Scientist: The target is a Replication factor A C-terminal domain-containing protein from Mesangiospermae: MESDQTVLCQLLAVDLSDYCYRVCSRCERVLPGDNNKCVFSSASSLCKFCQSNEPKLLYRILMSVVTDTSVKTVICFDRAATVLFGCSADEFFHFTKLNPKAASMVNQVFDGEMLRMTLTRPRNLNAQHMRVTSVVPLRSGFQPAIVTLRQLCCTQSASLGGGLFYNK

The starting minibinder is: QSSSAMAKLLKLLGKKNPEAAEIKMELLSLSGFSFSGLGFGSSSDDDDDDDEEEKEEKEEELADRYHKLFKKDKKDLLEALAEFIRAQ

Co-folded model of the target and the binder:
């Protein structure tokens, strides 16, 4: 066990200004020219190892937490962030395109949540933030953010379909 | 310094909502924190699975109560947290 540590914390905020990055959907290597989410993509989508041109998004989210020792900024990667959000980064990105206010609601959704986190020191000496490798919400009624956001964003447009997850 | 930071946070929370501060303190105690930092000081006198399950149930109950307080008294609790953050 290298430098992993497990801490109790309160989630204060997530920074969604740059919450994801592009990787090859087959091998998950970071794609070159990861420089925007605009519709005009660069020709750098091709994965040189897989020869695949199908990028996908992974989460990379800066979070502020209060631990037993201090207030910290940590970086939450895809596996742990998926526990909190309940969907892939692609699904969340698509959801925010259909519901432009959704991203602004995320911090309210996470208000008051207590988490057990496992933190690891970054290998890159230039990196500033401890990395979140796993997260376990403590509250029994915790719901991943996508569940709550669907309820908040789509209640008035309740189309006939039936189930809670029907909305796509 | 770590003990000092948590003690300061608990004091600020206690001014706004003493129950919220008590809940955080109890959560830390159940997790084996002694204000010295790491971990589950899991004083596992006995390897009793029921004890661990009981601790998890208590942790969930405390987290549920804290969440309800935070939603009810959000403005006051956020103010205390903001003051704590500025002091860091």
């Amino acid at each position: 066990m290298e430098s992993d540590q497990t801490v109790l914390c309160q989630l204060l905020a997530v920074d969604l200004s740059d919450y994801c990055y592009r990787v090859c959907s087959r091998c998950e290597r970071v794609l070159p020219g990861d420089n925007n989410k605009c519709v005009f993509s660069s020709a750098s989508s091709l994965c040189k190892f897989c020869q695949s041109n199908e990028p996908k998004l992974l989460y990379r989210i800066l979070m502020s937490v209060v631990t037993d020792t201090s207030v910290k900024t940590v970086i939450c990667f895809d596996r742990a962030a998926t526990v909190l959000f309940g969907c892939s980064a692609d699904e969340f990105f698509h959801f925010t395109k259909l519901n432009p206010k959704a991203a602004s609601m995320v911090n309210q959704v996470f208000d008051g949540e207590m988490l057990r986190m496992t933190l690891t020191r970054p290998r890159n000496l230039n990196a500033q933030h401890m990395r979140v490798t796993s997260v376990v919400p403590l509250r029994s009624g915790f719901q991943p953010a996508i569940v709550t956001l669907r309820q908040l964003c789509c209640t008035q447009s309740a189309s006939l379909g039936g189930g809670l997850f029907y909305n796509k | 310094q770590s003990s000092s930071a948590m003690a300061k946070l608990l004091k600020l929370l206690g001014k706004k909502n003493p129950e919220a501060a008590e809940i955080k303190m109890e959560l830390l105690s159940l997790s084996g924190f002694s204000f010295s930092g790491l971990g589950f000081g899991s004083s596992s006198d006995d390897d009793d699975d029921d004890d661990e399950e009981e601790k998890e149930e208590k942790e969930e109950e405390l987290a549920d109560r804290y969440h309800k307080l935070f939603k009810k008294d959000k403005k006051d609790l956020l103010e205390a947290l903001a003051e704590f953050i500025r002091a860091q």

Where do they meet?

Colleague: On target strands carrying Leu8, Gln10, Leu12, Val66, Val71 and Gly112 to Met114, and on loops around Asp68, Asp111 and Arg139. All structures and binding changes here are computed by a model, not measured.

Scientist: Binder His67, in helix 3, packs against target Gly112 and Arg139. What happens to affinity with p.His67Glu?

Colleague: Predicted affinity falls sharply, and no reliable pose emerges. Glutamate might seem suited to Arg139, but the flat histidine ring probably fits this spot better.

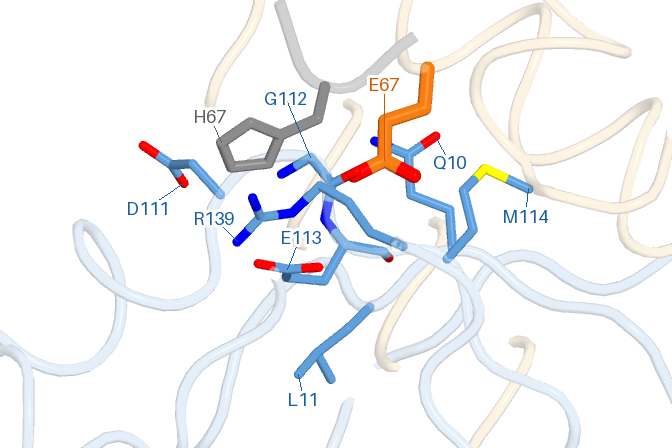
The p.His67Glu change near target Gly112 and Arg139, with the old side chain gray, the new one orange and target residues blue. Here and below, any dashes link polar atoms that lie close in one sampled model; the text follows the consensus of the predictions, so the two can differ.

Scientist: What's the binding outcome of p.Lys24Tyr, p.Ser31Met, p.Ala63Tyr and p.His67Gln? Lys24 hydrogen-bonds to target Gln10, Ser31 touches Leu8, and Ala63 lies against Leu138 and Arg139.

Colleague: A large predicted reduction, with the binder's placement uncertain. Losing histidine or crowding position 63 could each contribute.

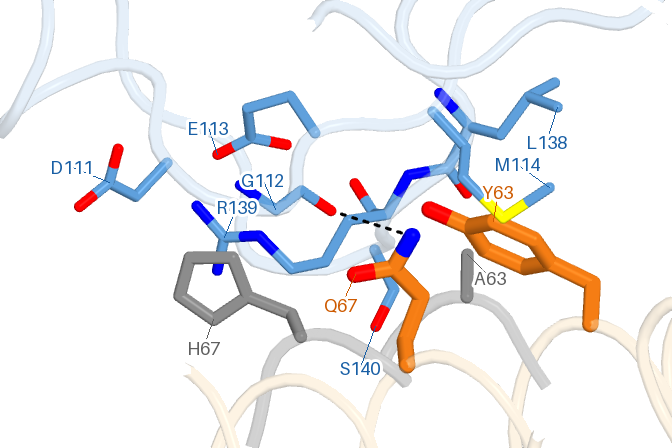
The p.Ala63Tyr and p.His67Gln changes beside target Gly112, Leu138 and Arg139.

Scientist: Do p.Ala5Tyr, p.Phe33His and p.Phe70Arg disrupt association? Ala5 grazes target Thr69 and Ser70, Phe33 touches Asp68, and Phe70 covers Asp111 and Gly112.

Colleague: Yes, predicted association is disrupted. Arg70 gains a salt bridge and hydrogen bond to target Asp111, but Tyr5 and His33 find no lasting partner. The pose moves, and lost packing elsewhere may outweigh the new bonds.

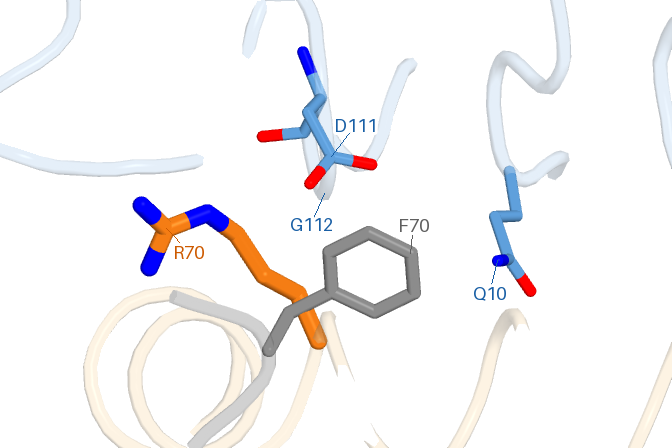
The p.Phe70Arg change near target Gln10, Asp111 and Gly112.

Scientist: How does affinity respond to p.Phe33Tyr, p.Leu38Val, p.Ala63Ser and p.Tyr66Asn? Loop residue Leu38 has no stable partner, while Tyr66 hydrogen-bonds to target Gln10 and packs against it, Gly112 and Met114.

Colleague: Modelled affinity drops steeply, leaving no dependable pose. Small, polar asparagine may cover Met114 poorly, though any of these changes could be responsible.

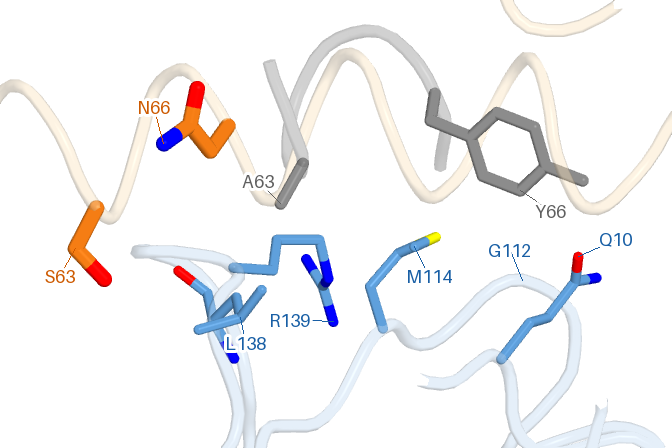
The p.Tyr66Asn and p.Ala63Ser changes near target Gln10, Met114 and Leu138.

Scientist: Leu9, in binder helix 1, rests on target Val66. What's the outcome of p.Leu9Ile?

Colleague: A predicted improvement, so this becomes the parent sequence. Ile9 only brushes Val66, but binder Ala5 now packs against target Thr69 and Phe84 against Ser70, while Phe33 leaves Asp68. The branched side chain may help by reseating its neighbours.

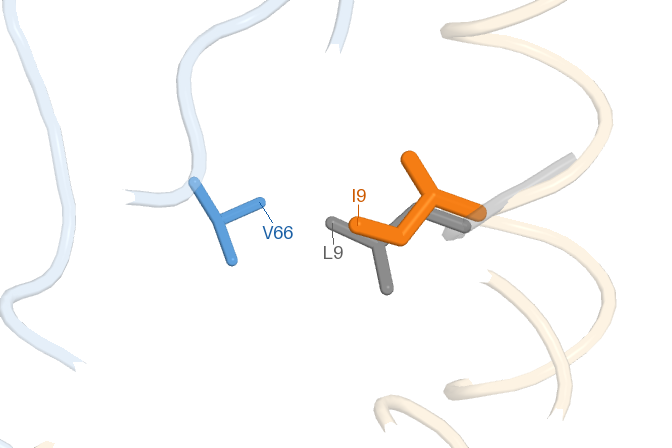
The p.Leu9Ile change beside target Val66.

Scientist: Binder Tyr66 still hydrogen-bonds to target Gln10 and touches Met114. Does p.Tyr66Phe disrupt association?

Colleague: Yes, severely, in the prediction. The ring still packs against both, but the hydrogen bond disappears, as does binder Phe84's contact with Ser70. An aromatic ring beside polar Gln10 may need that hydroxyl to be worthwhile.

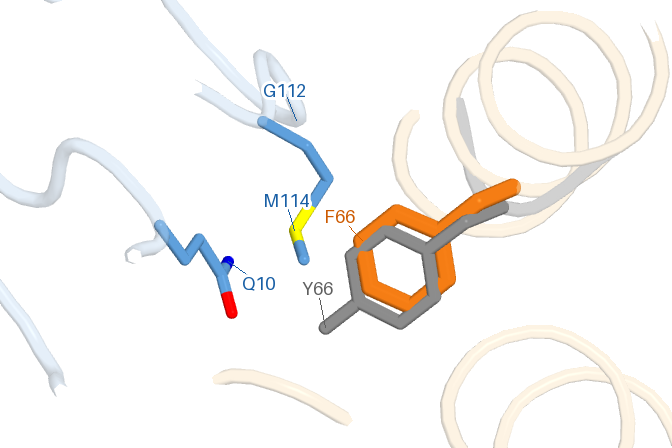
The p.Tyr66Phe change near target Gln10, Gly112 and Met114.

Scientist: What happens to affinity with p.Asp50Met, p.Glu60Arg and p.Tyr66Met? Asp50 is a loop residue without steady contacts, Glu60 touches target Ser140, and Tyr66 meets Gln10 and Met114.

Colleague: Predicted affinity rises, and all three enter the parent sequence. Met50 stays unengaged, Arg60 touches Ser140, and Met66 packs against Met114. In a shifted pose, binder Ala63 reaches Met114, Glu59 reaches Leu138, and Lys24 trades Gln10 for a salt bridge with Asp68. The hydroxyl is therefore dispensable here. Flexible methionine may settle where phenylalanine cannot, though its contribution isn't isolated.

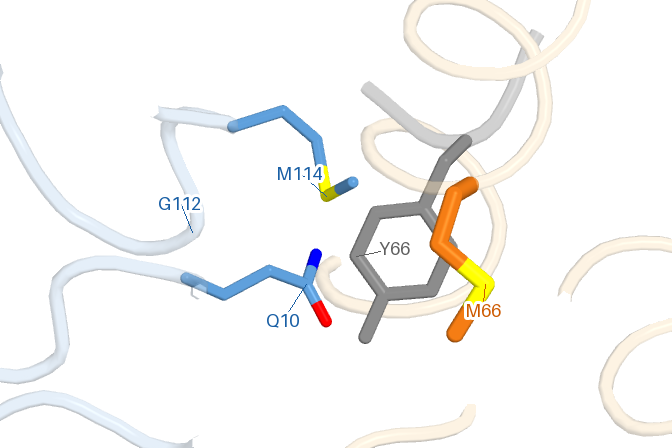
The p.Tyr66Met change near target Gln10, Gly112 and Met114.

Scientist: What's the outcome of p.Arg60Glu, p.Arg65Asn and p.His67Lys? Arg60 touches target Ser140, Arg65 has no regular partner, and His67 contacts Gly112, Glu113 and Arg139.

Colleague: A large reduction in predicted binding, without a trustworthy pose. Lysine lacks the ring and puts positive charge near Arg139, making it a plausible suspect.

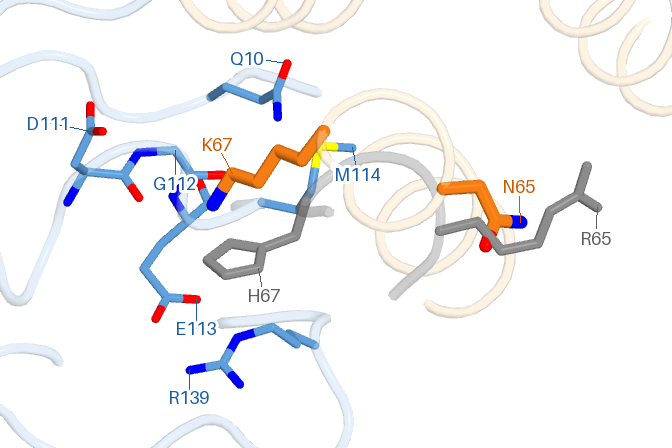
The p.His67Lys and p.Arg65Asn changes, with target Gly112, Glu113 and Arg139.

Scientist: Do p.Ile9Met, p.Glu59Thr and p.Phe70Leu disrupt association? Ile9 skims target Asp68 and Thr69, Glu59 salt-bridges Arg116, and Phe70 lies across Gln10, Leu12 and Gly112.

Colleague: Yes, modelled association is strongly disrupted, and no clear pose remains. Threonine cannot form that salt bridge, and leucine offers less flat surface, so both may cost something.

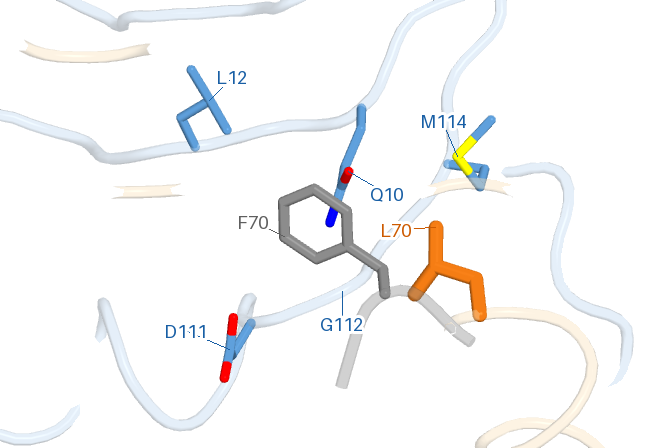
The p.Phe70Leu change near target Gln10, Leu12 and Gly112.

Scientist: Leu81, in binder helix 4, packs against target Thr69 and Ser70. How does affinity respond to p.Leu81Ser with p.Ile9Lys and p.Glu59Asp?

Colleague: Predicted affinity falls a long way, and the pose is unresolved. Two hydrophobic positions turn polar, and the shorter aspartate may struggle to reach target Arg116. These effects can't be separated.

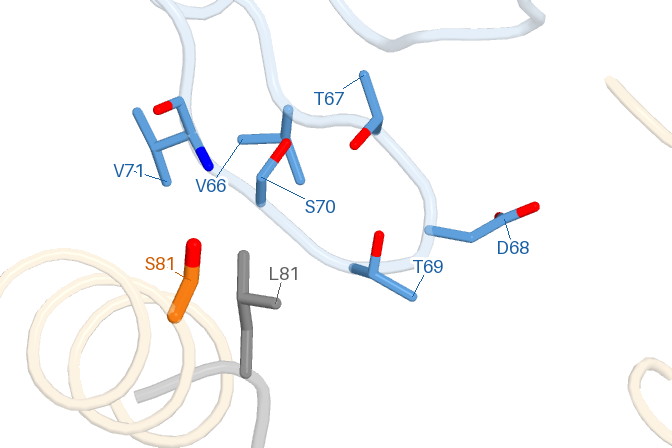
The p.Leu81Ser change beside target Val66 through Val71.

Scientist: What's the outcome of p.Met6Glu, p.Ile9Thr and p.Arg60Glu? Met6 packs against target Asp68, Ile9 lightly touches that loop, and Arg60 meets Ser140.

Colleague: A large predicted reduction, with a displaced pose. Glu6 loses steady contact, Thr9 only grazes target Ser64, and Glu60 keeps Ser140. I suspect helix 1, which loses hydrophobic surface and gains an acid near Asp68.

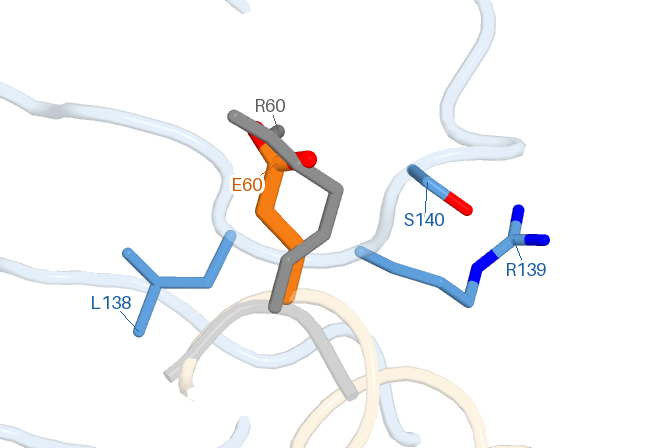
The p.Arg60Glu change near target Leu138, Arg139 and Ser140.

Scientist: Do p.Leu28Phe, p.His67Asp, p.Lys71Met and p.Phe84Met disrupt association? Leu28 brushes target Asp68, His67 sits on Gly112, Lys71 salt-bridges Asp111 and bonds to its backbone, and Phe84 touches Thr69.

Colleague: Yes, heavily, according to the model, which finds no convincing pose. Removing both the histidine ring and lysine's charge probably weakens the hold around target Asp111.

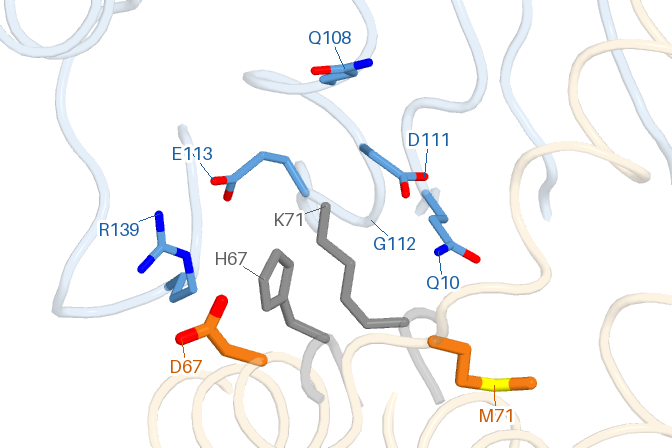
The p.His67Asp and p.Lys71Met changes near target Asp111, Gly112 and Arg139.

Scientist: Met25, in binder helix 2, makes no sustained target contact. What happens to affinity with p.Met25Lys?

Colleague: Predicted affinity falls sharply, and the pose becomes uncertain. Interface contacts don't explain this; perhaps methionine supports the binder's own fold.

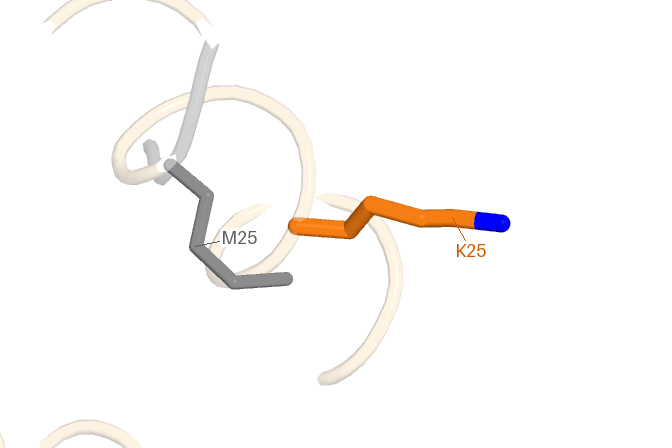
The p.Met25Lys change, with no target residue near enough to draw.

Scientist: What's the outcome of p.Asn17His, p.Asp51Ser, p.Leu77Tyr and p.Leu81Ala? Of these, only Leu81 has steady contacts, with target Thr69 and Ser70.

Colleague: A predicted improvement, and all four join the parent sequence. Tyr77 hydrogen-bonds to target Gln10 and packs against it and Leu12. Ala81 grazes Leu12, while His17 and Ser51 remain unengaged. The pose shifts: binder Ala5 gains a backbone-to-backbone hydrogen bond with Asp68, which Met6 and Lys24 leave. Tyrosine plausibly suits this mixed polar and hydrophobic patch, with alanine making room, but the credit belongs to the set.

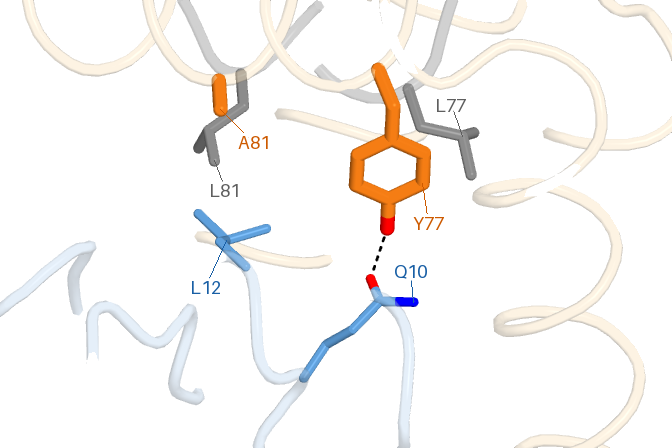
The p.Leu81Ala and p.Leu77Tyr changes beside target Gln10 and Leu12.

Scientist: Do p.Ser4Ala, p.Arg60Glu, p.Asp64Glu and p.Phe70Tyr disrupt association? Ser4 skims target Asp68, Arg60 touches Ser140, Asp64 hydrogen-bonds to Ser140, and Phe70 covers Leu12, Asp111 and Gly112.

Colleague: No, predicted association is essentially unaffected, and the parent sequence stays. Ala4 remains peripheral, Glu60 takes over the Ser140 hydrogen bonds, and Glu64 salt-bridges Arg139. Tyr70 keeps the ring's packing and hydrogen-bonds to Asp111. This looks like an even exchange, and it suggests Glu60 alone doesn't explain the earlier losses.

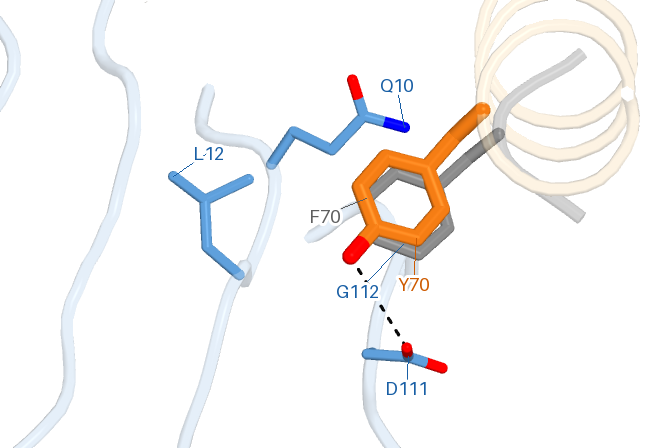
The p.Phe70Tyr change near target Leu12, Asp111 and Gly112.

Scientist: How does affinity respond to p.Ala63Asp, p.His67Asn, p.Phe70Leu and p.Ile85Leu? Ala63 nestles against target Met114 and Leu138, His67 and Phe70 share Gly112, and Ile85 touches Val71.

Colleague: Expected affinity drops greatly, with no secure pose. Two rings go and a charge enters a hydrophobic spot, any of which could be costly.

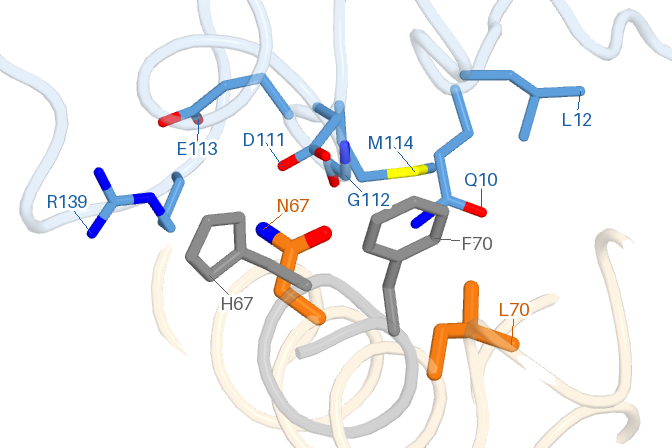
The p.His67Asn and p.Phe70Leu changes near target Leu12, Gly112 and Arg139.

Scientist: Binder Met6 now packs against target Leu8, Cys9, Val66 and Met114. What's the outcome of p.Met6Arg?

Colleague: A large predicted reduction. Arg6 leaves all four and lies against target Asp68. Its charge is probably unwelcome in the hydrophobic patch that methionine fills.

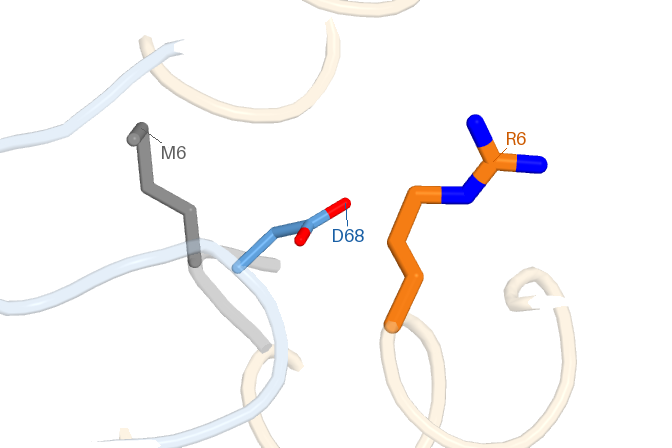
The p.Met6Arg change beside target Asp68.

Scientist: Do p.Asp64Ser, p.Phe70Leu, p.Lys71Tyr and p.Ala81Trp disrupt association? Asp64 bonds to target Ser140, Phe70 covers Gly112, Lys71 bonds to Gln108 and Asp111, and Ala81 brushes Leu12.

Colleague: Yes, predicted association is greatly disrupted, and the binder has no well-defined placement. Lost polar anchors, the missing Phe70 ring and crowding by tryptophan are all possible causes.

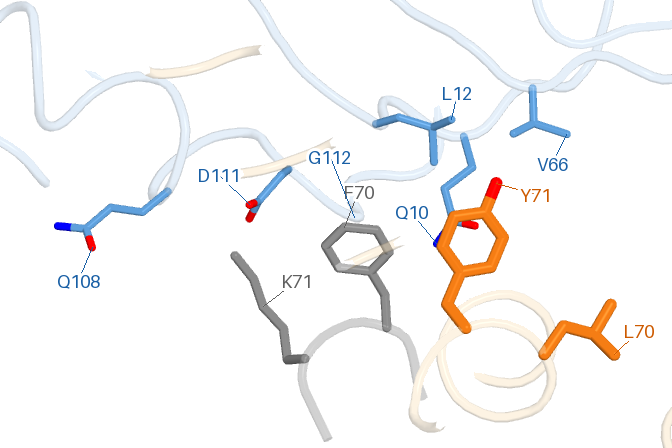
The p.Lys71Tyr and p.Phe70Leu changes near target Leu12, Gln108 and Asp111.

Scientist: Which design is best overall?

Colleague: The one carrying p.Leu9Ile, p.Asn17His, p.Asp50Met, p.Asp51Ser, p.Glu60Arg, p.Tyr66Met, p.Leu77Tyr and p.Leu81Ala. Its predicted binding is far better than at the start, and its interface is confidently modelled: QSSSAMAKILKLLGKKHPEAAEIKMELLSLSGFSFSGLGFGSSSDDDDDMSEEEKEEKERELADRMHKLFKKDKKDYLEAAAEFIRAQ

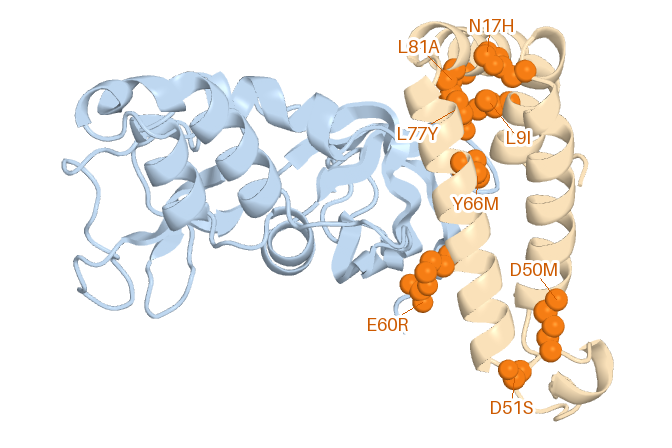
The final complex, with the target pale blue, the binder pale orange and changed side chains as orange spheres.

Scientist: So what does this target want from a binder?

Colleague: The predictions favor hydrophobic cover over its strands: binder Met6 and Ile9 at target Val66, small Ala63 and flexible Met66 at Met114, and Phe84 and Ile85 at Val71. They favor rings over target Gly112, with histidine at binder position 67 and phenylalanine or tyrosine at 70, and Tyr77, alongside a small Ala81, reaching target Gln10 and Leu12.

Around that, they favor polar anchors: binder Glu59 to target Arg116, an acid at 64 toward Ser140 or Arg139, Lys71 and Lys74 to Asp111, and Ala5's backbone to Asp68.

They argue against charge at binder position 6, replacing His67, phenylalanine at 66 and lysine at 25. Leucine at 70 and polar residues at 9 also look unfavorable, though they appear only alongside other changes.